User: My target is a bacterial DUF5069 domain-containing protein: MATTYPKSPKEEIKGIMYFPRMLDKIRLHARGELHEDYHKNLGAARTADSACCNFLRVDYAELVERVKQSGSDEEILEWCFEKGRRPNEGDLMIWNGFVSKLGWRDFATPILREAKQKLGIKEPPPTKARPGKWKKRAE

My starting antibody Fv is: VH: QVQLVQSGAEVKKPGSSVKVSCKASGYTFSDYPISWVRQAPGQGLEWIGGINSMFDTTNYNAKFQGRVTITVDKSTTTAYMELSSLRSEDTAVYFCARGSIDSSNWYFDVWGQGTTVTVSS VL: DIQMTQSPSSLSASVGDRVTITCKASQSIIDFLAWYQQKPGKAPKFLIYAADTLESGVPDRFSGSGSGTDFTLTISSLQPEDFATYFCQQYYSISMTFGQGTKLEIK

The two are predicted to dock like this:
Amino acid sequence: MATTYPKSPKEEIKGIMYFPRMLDKIRLHARGELHEDYHKNLGAARTADSACCNFLRVDYAELVERVKQSGSDEEILEWCFEKGRRPNEGDLMIWNGFVSKLGWRDFATPILREAKQKLGIKEPPPTKARPGKWKKRAE
Amino acid sequence: QVQLVQSGAEVKKPGSSVKVSCKASGYTFSDYPISWVRQAPGQGLEWIGGINSMFDTTNYNAKFQGRVTITVDKSTTTAYMELSSLRSEDTAVYFCARGSIDSSNWYFDVWGQGTTVTVSS
Amino acid sequence: DIQMTQSPSSLSASVGDRVTITCKASQSIIDFLAWYQQKPGKAPKFLIYAADTLESGVPDRFSGSGSGTDFTLTISSLQPEDFATYFCQQYYSISMTFGQGTKLEIK
Repeated sequence: MATTYPKSPKEEIKGIMYFPRMLDKIRLHARGELHEDYHKNLGAARTADSACCNFLRVDYAELVERVKQSGSDEEILEWCFEKGRRPNEGDLMIWNGFVSKLGWRDFATPILREAKQKLGIKEPPPTKARPGKWKKRAE
Repeated sequence: QVQLVQSGAEVKKPGSSVKVSCKASGYTFSDYPISWVRQAPGQGLEWIGGINSMFDTTNYNAKFQGRVTITVDKSTTTAYMELSSLRSEDTAVYFCARGSIDSSNWYFDVWGQGTTVTVSS
Repeated sequence: DIQMTQSPSSLSASVGDRVTITCKASQSIIDFLAWYQQKPGKAPKFLIYAADTLESGVPDRFSGSGSGTDFTLTISSLQPEDFATYFCQQYYSISMTFGQGTKLEIK
């Protein structure tokens, strides 16, 4: 019954805010040490977990399996780069700006799409984003 | 024990302001957003706005934009809602409520006891 | 804003009855819907999120269903402590809205 709280969402690795907290939650949950309050939003739709996975273009369930094979945050992040994508400096600025406004992702996303459409900027299709893969809401 | 404890009842005149406090305990304050919801007598619930406690980013119901300010003090784990230019239709019970962790899914799992604000001449 | 309309506005029922309360959204909210119970003079109590998922500690006689625009809260066998007002709430959009409430009274 010894549970604990995860790292701050402000922690970064290689300029990527939140990623250390996401891995910490996965590790704590796998050991039965994650406080119960944090369980319902692990990898779920419209969460920072799903947004971070979408940003790196990795699947949350696959990430969980990779974390269970142990390794440092750096090793797991490099795995994310290989499976998904490596963000450039502009990408990091956009992601970190989004994290700073966490809780507003869905509203910010429509506004950003409208701005991109007005400027003629194409959005890439989602490739590995499966928010809520563990238990889809349609169940 | 997760608790949200609000400041006491207020009686105000039209045109004045009210500031309601919401003291949180029993959890990691900065990990949960805080919202404010009101209930006029005999009426339903109305979302006023909320704040992400970690990053201090706010969002307000357009109905209250310009009249409401929501803040947090992380050192005292207390949220505040200030509503200005009060009118009689602002008479209501004001609740604070916490949202969900690490998400934009703002359902409210814990509520304060409510603060009655009465606006009358 | 997304309007949430509950039906009925009030109903009377007896202990042991099966009770159904509906909530209709003015546009699809997928399953981003919560249900709350409120007793007089008290704050709302969180019951259900994601349309059909019970919060920990909520009795199994409560269930939720629906997606898109039409949602239902069901109490399978009404207990004395269930007489209250019930609210639905959408959290699909930035401006979260509640239904007007359904008052469940003892018959």

Where does it sit?

Reply: The site includes the target's helical Arg21, Lys25, Asp37, Tyr38 and Phe98, plus loops carrying Arg46 and Leu102 to Phe107. These antibodies are unmade and untested; all structures and outcomes are predictions. Numbering is sequential along each chain. Antibody residues are marked heavy or light, and unmarked residues are the target's. The parent is the best design so far.

User: Heavy Gly50 grazes Trp104, and heavy Ser103 rests on Thr47. Would you estimate that heavy p.Gly50Asp + p.Ser103Val strengthens, weakens or preserves binding?

Reply: Weakens it greatly, by this estimate. No reliable pose emerges, so contacts cannot explain the loss or single out either replacement.

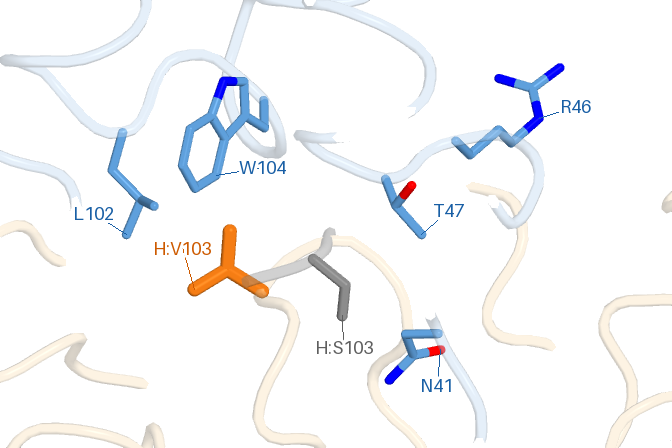
Heavy p.Ser103Val near Arg46 and Thr47, with the old side chain gray, the new one orange and target residues blue. Each close-up shows one of several predicted models, with close polar atoms joined by dashes; the description keeps to bonds found in a majority of the models.

User: Heavy Phe55 lies against Lys10, Met17, Val99 and Ser100. Is binding better after heavy p.Phe55Ile + p.Ser103Lys, or not?

Reply: It's predicted to be far worse, again without a trustworthy pose. Both variants replace heavy Ser103, but neither isolates its effect.

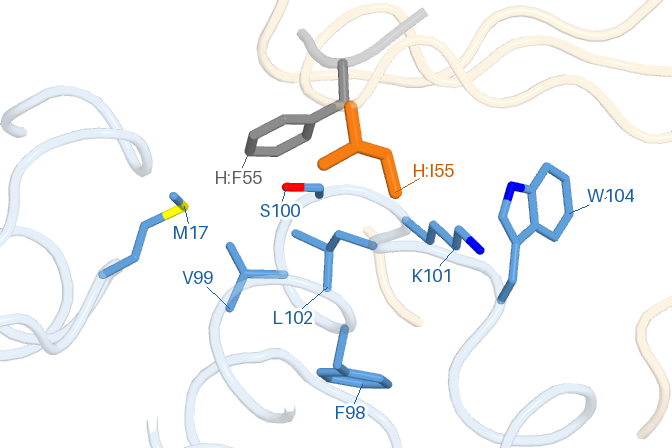
Heavy p.Phe55Ile laid onto the parent's pose, near Met17, Val99 and Ser100.

User: Heavy Ser104 and Trp106 both touch Gly103; the first also bonds to Arg46's backbone, and the second meets Trp104. Would ordering heavy p.Ser104Phe + p.Trp106His give me a better binder?

Reply: Yes, a better predicted binder, and the new parent. Heavy Phe104 keeps the backbone hydrogen bond and nestles among Arg46, Thr47, Ala48, Phe98 and Leu102. Heavy His106 retains the Trp104 contact and a hydrogen bond to Gly103's backbone. Burying the phenyl ring plausibly helps, though either replacement could contribute.

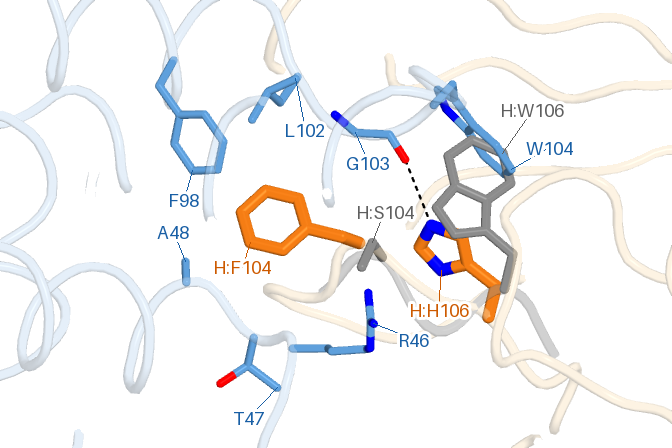
Heavy p.Ser104Phe + p.Trp106His with Arg46, Phe98, Leu102 and Trp104.

User: Heavy Asp31 forms a salt bridge with Arg21 and both packs against and hydrogen-bonds to Tyr38. Quick check on heavy p.Asp31Ser: gain, loss, or wash?

Reply: A predicted loss. Serine keeps the Tyr38 hydrogen bond but cannot balance Arg21's charge, which is probably the cost.

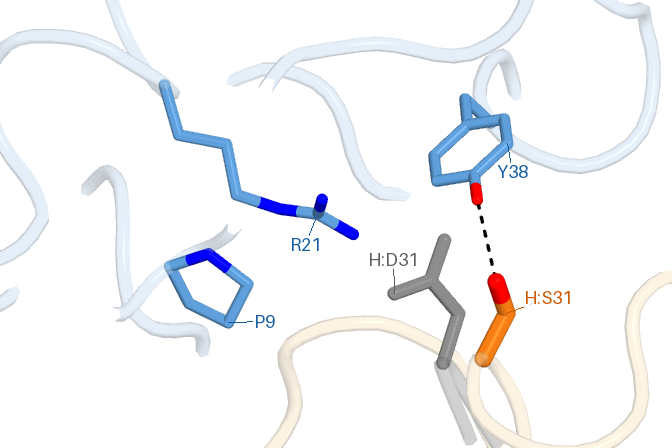
Heavy p.Asp31Ser beside Arg21 and Tyr38.

User: At that same aspartate, what is your estimate for heavy p.Asp31Pro?

Reply: Weaker binding, as modelled. Proline only brushes Arg21 and Tyr38, bonding to neither. Both replacements suggest that the carboxylate matters.

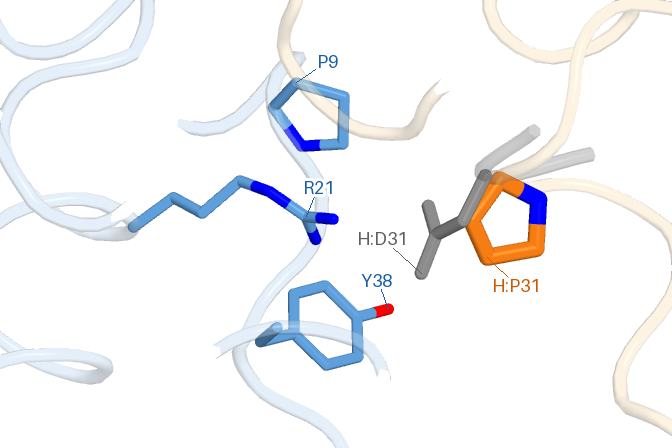
Heavy p.Asp31Pro beside Arg21 and Tyr38.

User: Heavy Phe55 now contacts Pro9, Lys10 and Ser100, while light Ile94 covers Trp104, Arg105 and Asp106. Is binding better after heavy p.Phe55Ile + light p.Ile94Gly?

Reply: No, it's computed to be much worse. Heavy Ile55 meets Lys10, Lys101 and Leu102, light Gly94 hardly reaches its loop, and heavy Asp31 loses its salt bridge. Removing hydrophobic bulk in two places likely hurts, in unknown shares.

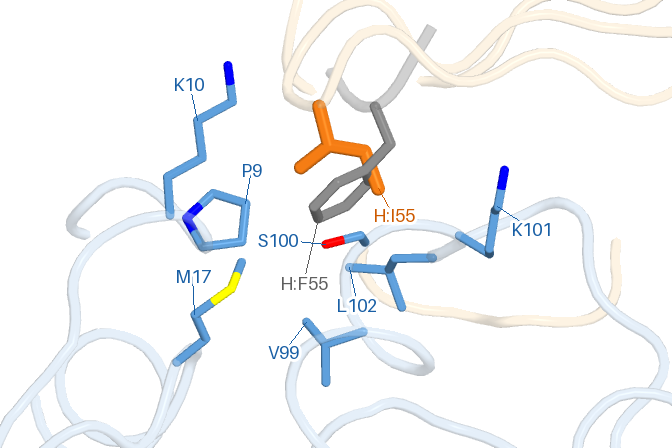
Heavy p.Phe55Ile among Pro9, Lys10, Lys101 and Leu102.

User: Heavy Thr28 leans on Tyr5. Would ordering heavy p.Thr28Asn get me a better binder?

Reply: Yes, by prediction, and it becomes the parent. Asparagine still meets Tyr5, adding a backbone hydrogen bond to it and a hydrogen bond to Tyr38. The longer amide may reach this polar partner more easily.

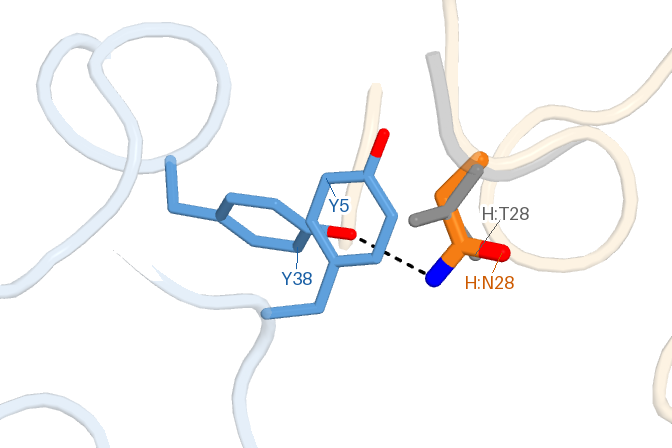
Heavy p.Thr28Asn with Tyr5 and Tyr38.

User: Heavy Gly50 still only skims Trp104. Heavy p.Gly50Arg: gain, loss, or wash?

Reply: A wash, as computed. Arginine scarcely reaches Gly103. Elsewhere, contacts gained with Asn41 and Arg46 may offset those lost with Gly103 and Trp104.

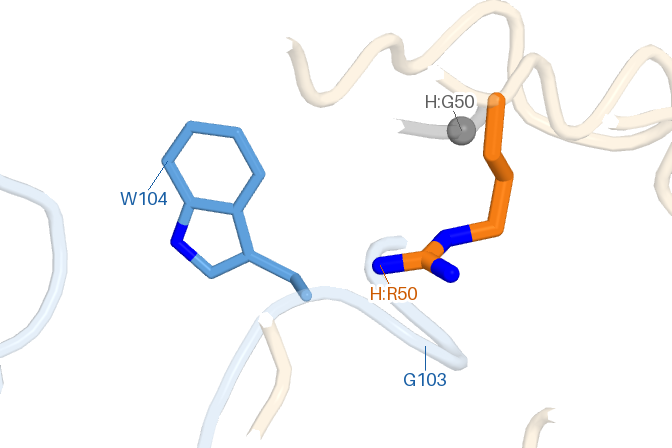
Heavy p.Gly50Arg near Gly103 and Trp104.

User: Light Asp31 touches Lys128. Does light p.Asp31Glu strengthen, weaken or preserve binding?

Reply: Roughly preserves it, by this estimate. Glutamate finds no lasting partner, suggesting that the Lys128 contact contributes little.

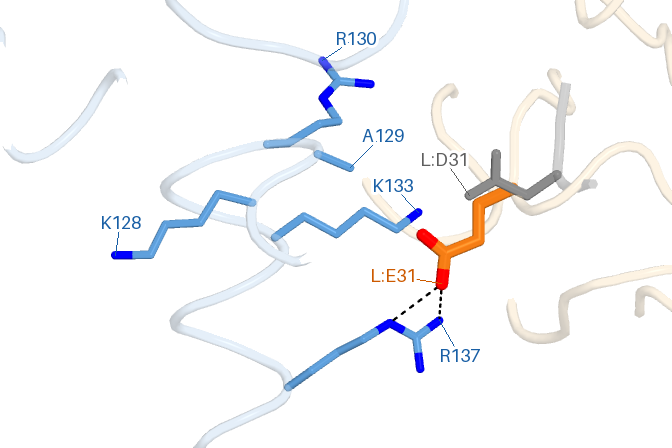
Light p.Asp31Glu near Lys128 and Arg137.

User: Back at the glycine beside Trp104, is binding better after heavy p.Gly50Met?

Reply: Not better; about unchanged in the prediction. Methionine makes no stable target contact, and the pose shifts, losing hydrogen bonds to Leu102 and Trp104 while heavy Phe104 gains packing against Arg46. Extra bulk here seems to buy nothing.

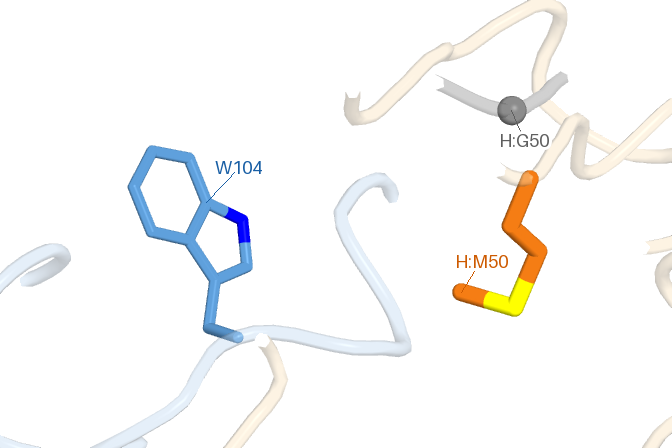
Heavy p.Gly50Met beside Trp104.

User: Light Phe32 sits against Arg46 and Ala129. Would light p.Phe32Tyr be a better binder to order?

Reply: No, an equivalent one is expected. The ring still meets Arg46, and the hydroxyl apparently adds nothing useful.

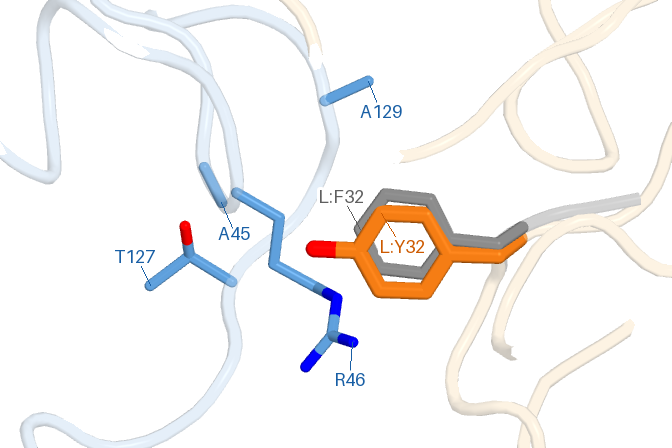
Light p.Phe32Tyr with Arg46 and Ala129.

User: Heavy Ser103 shares a backbone hydrogen bond with Gly103, and heavy Phe104 contacts Thr47, Ala48, Ala51, Phe98 and Leu102. Heavy p.Ser103Phe + p.Phe104Ser: gain, loss, or wash?

Reply: A modelled loss. Heavy Phe103 keeps the backbone bond and reaches Phe98, Leu102 and Phe107, but heavy Ser104 makes only glancing contacts. The relocated ring apparently cannot replace the packing around Thr47, Ala48 and Ala51.

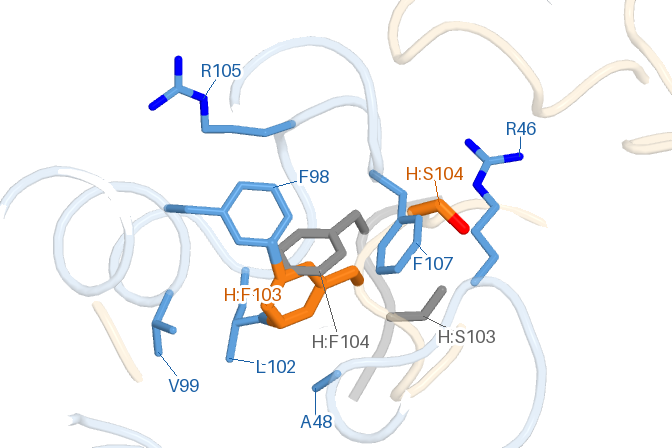
Heavy p.Ser103Phe + p.Phe104Ser among Ala48, Phe98, Leu102 and Phe107.

User: Heavy Tyr32 just brushes Asp37. What is your best estimate for heavy p.Tyr32Phe?

Reply: It strengthens predicted binding and is carried forward. Phenylalanine settles against Asp37, while heavy Ile101 and heavy Tyr107 gain contacts with Asn41. Dropping the hydroxyl may let the ring sit closer.

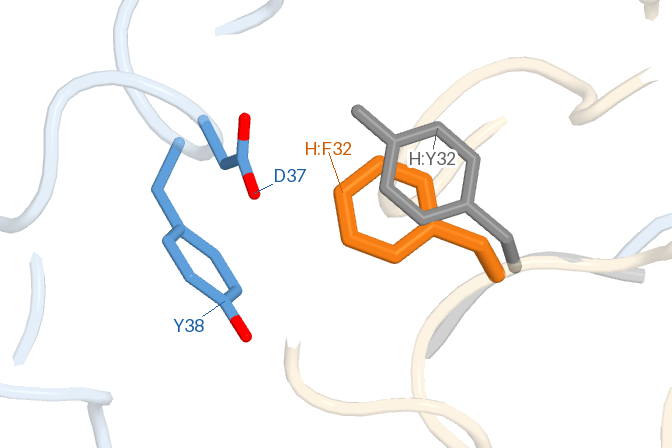
Heavy p.Tyr32Phe beside Asp37 and Tyr38.

User: Heavy Asp109 makes only faint contact with Lys40. Is binding better after heavy p.Asp109Gly, or not?

Reply: About the same, as computed. Glycine has no steady target contact, and hydrogen bonds to Tyr5 and Asn41 disappear elsewhere. The aspartate seems peripheral, but it stays.

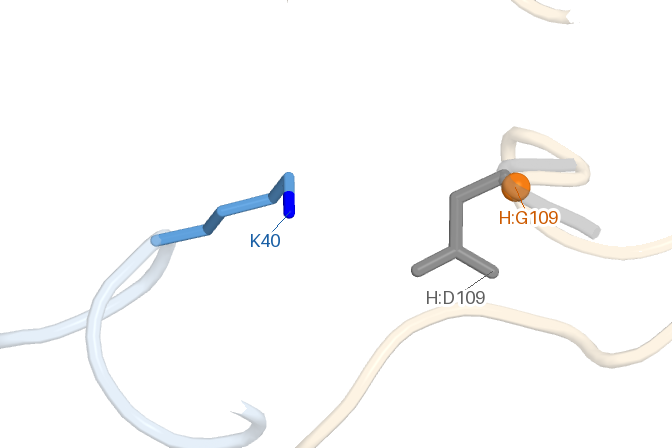
Heavy p.Asp109Gly near Lys40.

User: Heavy Pro33 rests on Trp104, and heavy Asn105 on Arg46. Would ordering heavy p.Pro33Val + p.Asn105Asp improve on the parent?

Reply: Yes, a better binder is expected, and both are kept. The pose shifts, with heavy Val33 covering Gly103 and Trp104, and heavy Asp105 forming a salt bridge with Arg46. Charge pairing and broader packing could each help; their effects aren't separated.

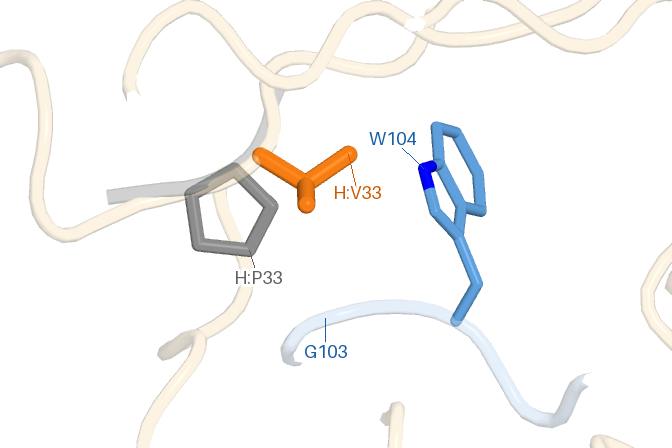
Heavy p.Pro33Val with Gly103 and Trp104.

User: Light Tyr91 grazes Arg46 and Arg105, and light Ile94 still covers Trp104 to Asp106. Light p.Tyr91Ser + p.Ile94Leu: gain, loss, or wash?

Reply: A predicted wash. Light Ser91 has no regular contact, while light Leu94 holds Trp104 and hydrogen-bonds through its backbone to Asp106. Leucine probably supplies much the same hydrophobic bulk.

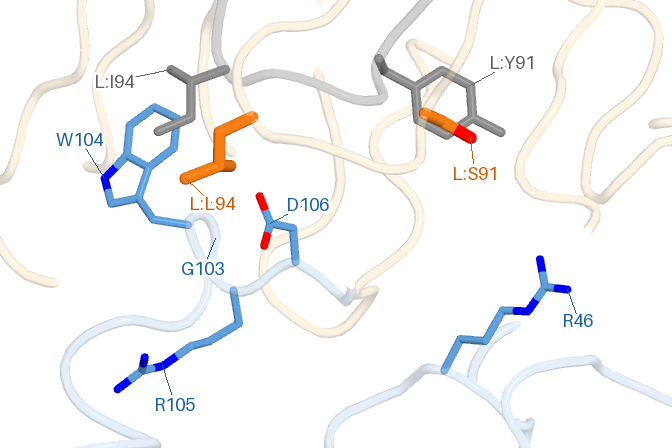
Light p.Tyr91Ser + p.Ile94Leu near Arg46, Trp104, Arg105 and Asp106.

User: Which design is best overall?

Reply: The one carrying heavy p.Thr28Asn + p.Tyr32Phe + p.Pro33Val + p.Ser104Phe + p.Asn105Asp + p.Trp106His, with the light chain unchanged. It is predicted to be far better than the start, with a confidently modelled interface.

Its sequence is: VH: QVQLVQSGAEVKKPGSSVKVSCKASGYNFSDFVISWVRQAPGQGLEWIGGINSMFDTTNYNAKFQGRVTITVDKSTTTAYMELSSLRSEDTAVYFCARGSIDSFDHYFDVWGQGTTVTVSS VL: DIQMTQSPSSLSASVGDRVTITCKASQSIIDFLAWYQQKPGKAPKFLIYAADTLESGVPDRFSGSGSGTDFTLTISSLQPEDFATYFCQQYYSISMTFGQGTKLEIK

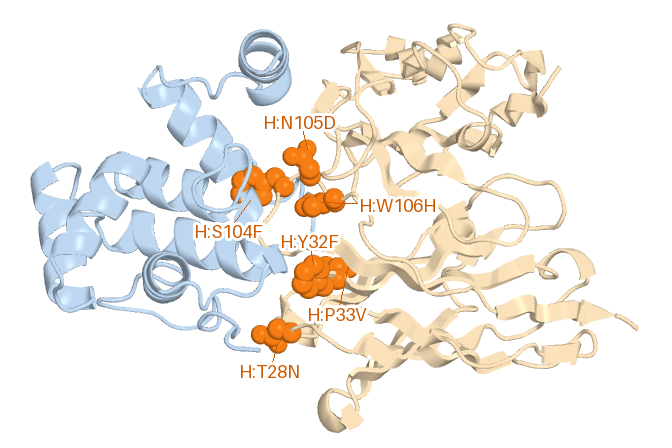
The final complex, with the target pale blue, the antibody pale orange and side chains differing from the start as orange spheres.

User: What does this target want from a binder?

Reply: The predictions favor hydrophobic packing flanked by acids. Heavy Phe104 lays a ring against Ala48, Ala51 and Phe98, heavy Phe55 covers Pro9, Lys10 and Val99, and heavy Val33, heavy His106 and light Ile94 gather around Trp104. Heavy Asp31 pairs with Arg21, heavy Asp102 with Arg21 and Lys25, and heavy Asp105 with Arg46.

Single replacements support aspartate at heavy 31, asparagine at heavy 28 and phenylalanine at heavy 32; the other preferences rest on paired replacements or contacts alone. The predictions disfavor neutralizing heavy 31, moving the ring from heavy 104 to heavy 103, or shrinking heavy 55 and light 94 together. They also suggest caution at heavy Ser103, since every variant replacing it fares worse, though always alongside another change.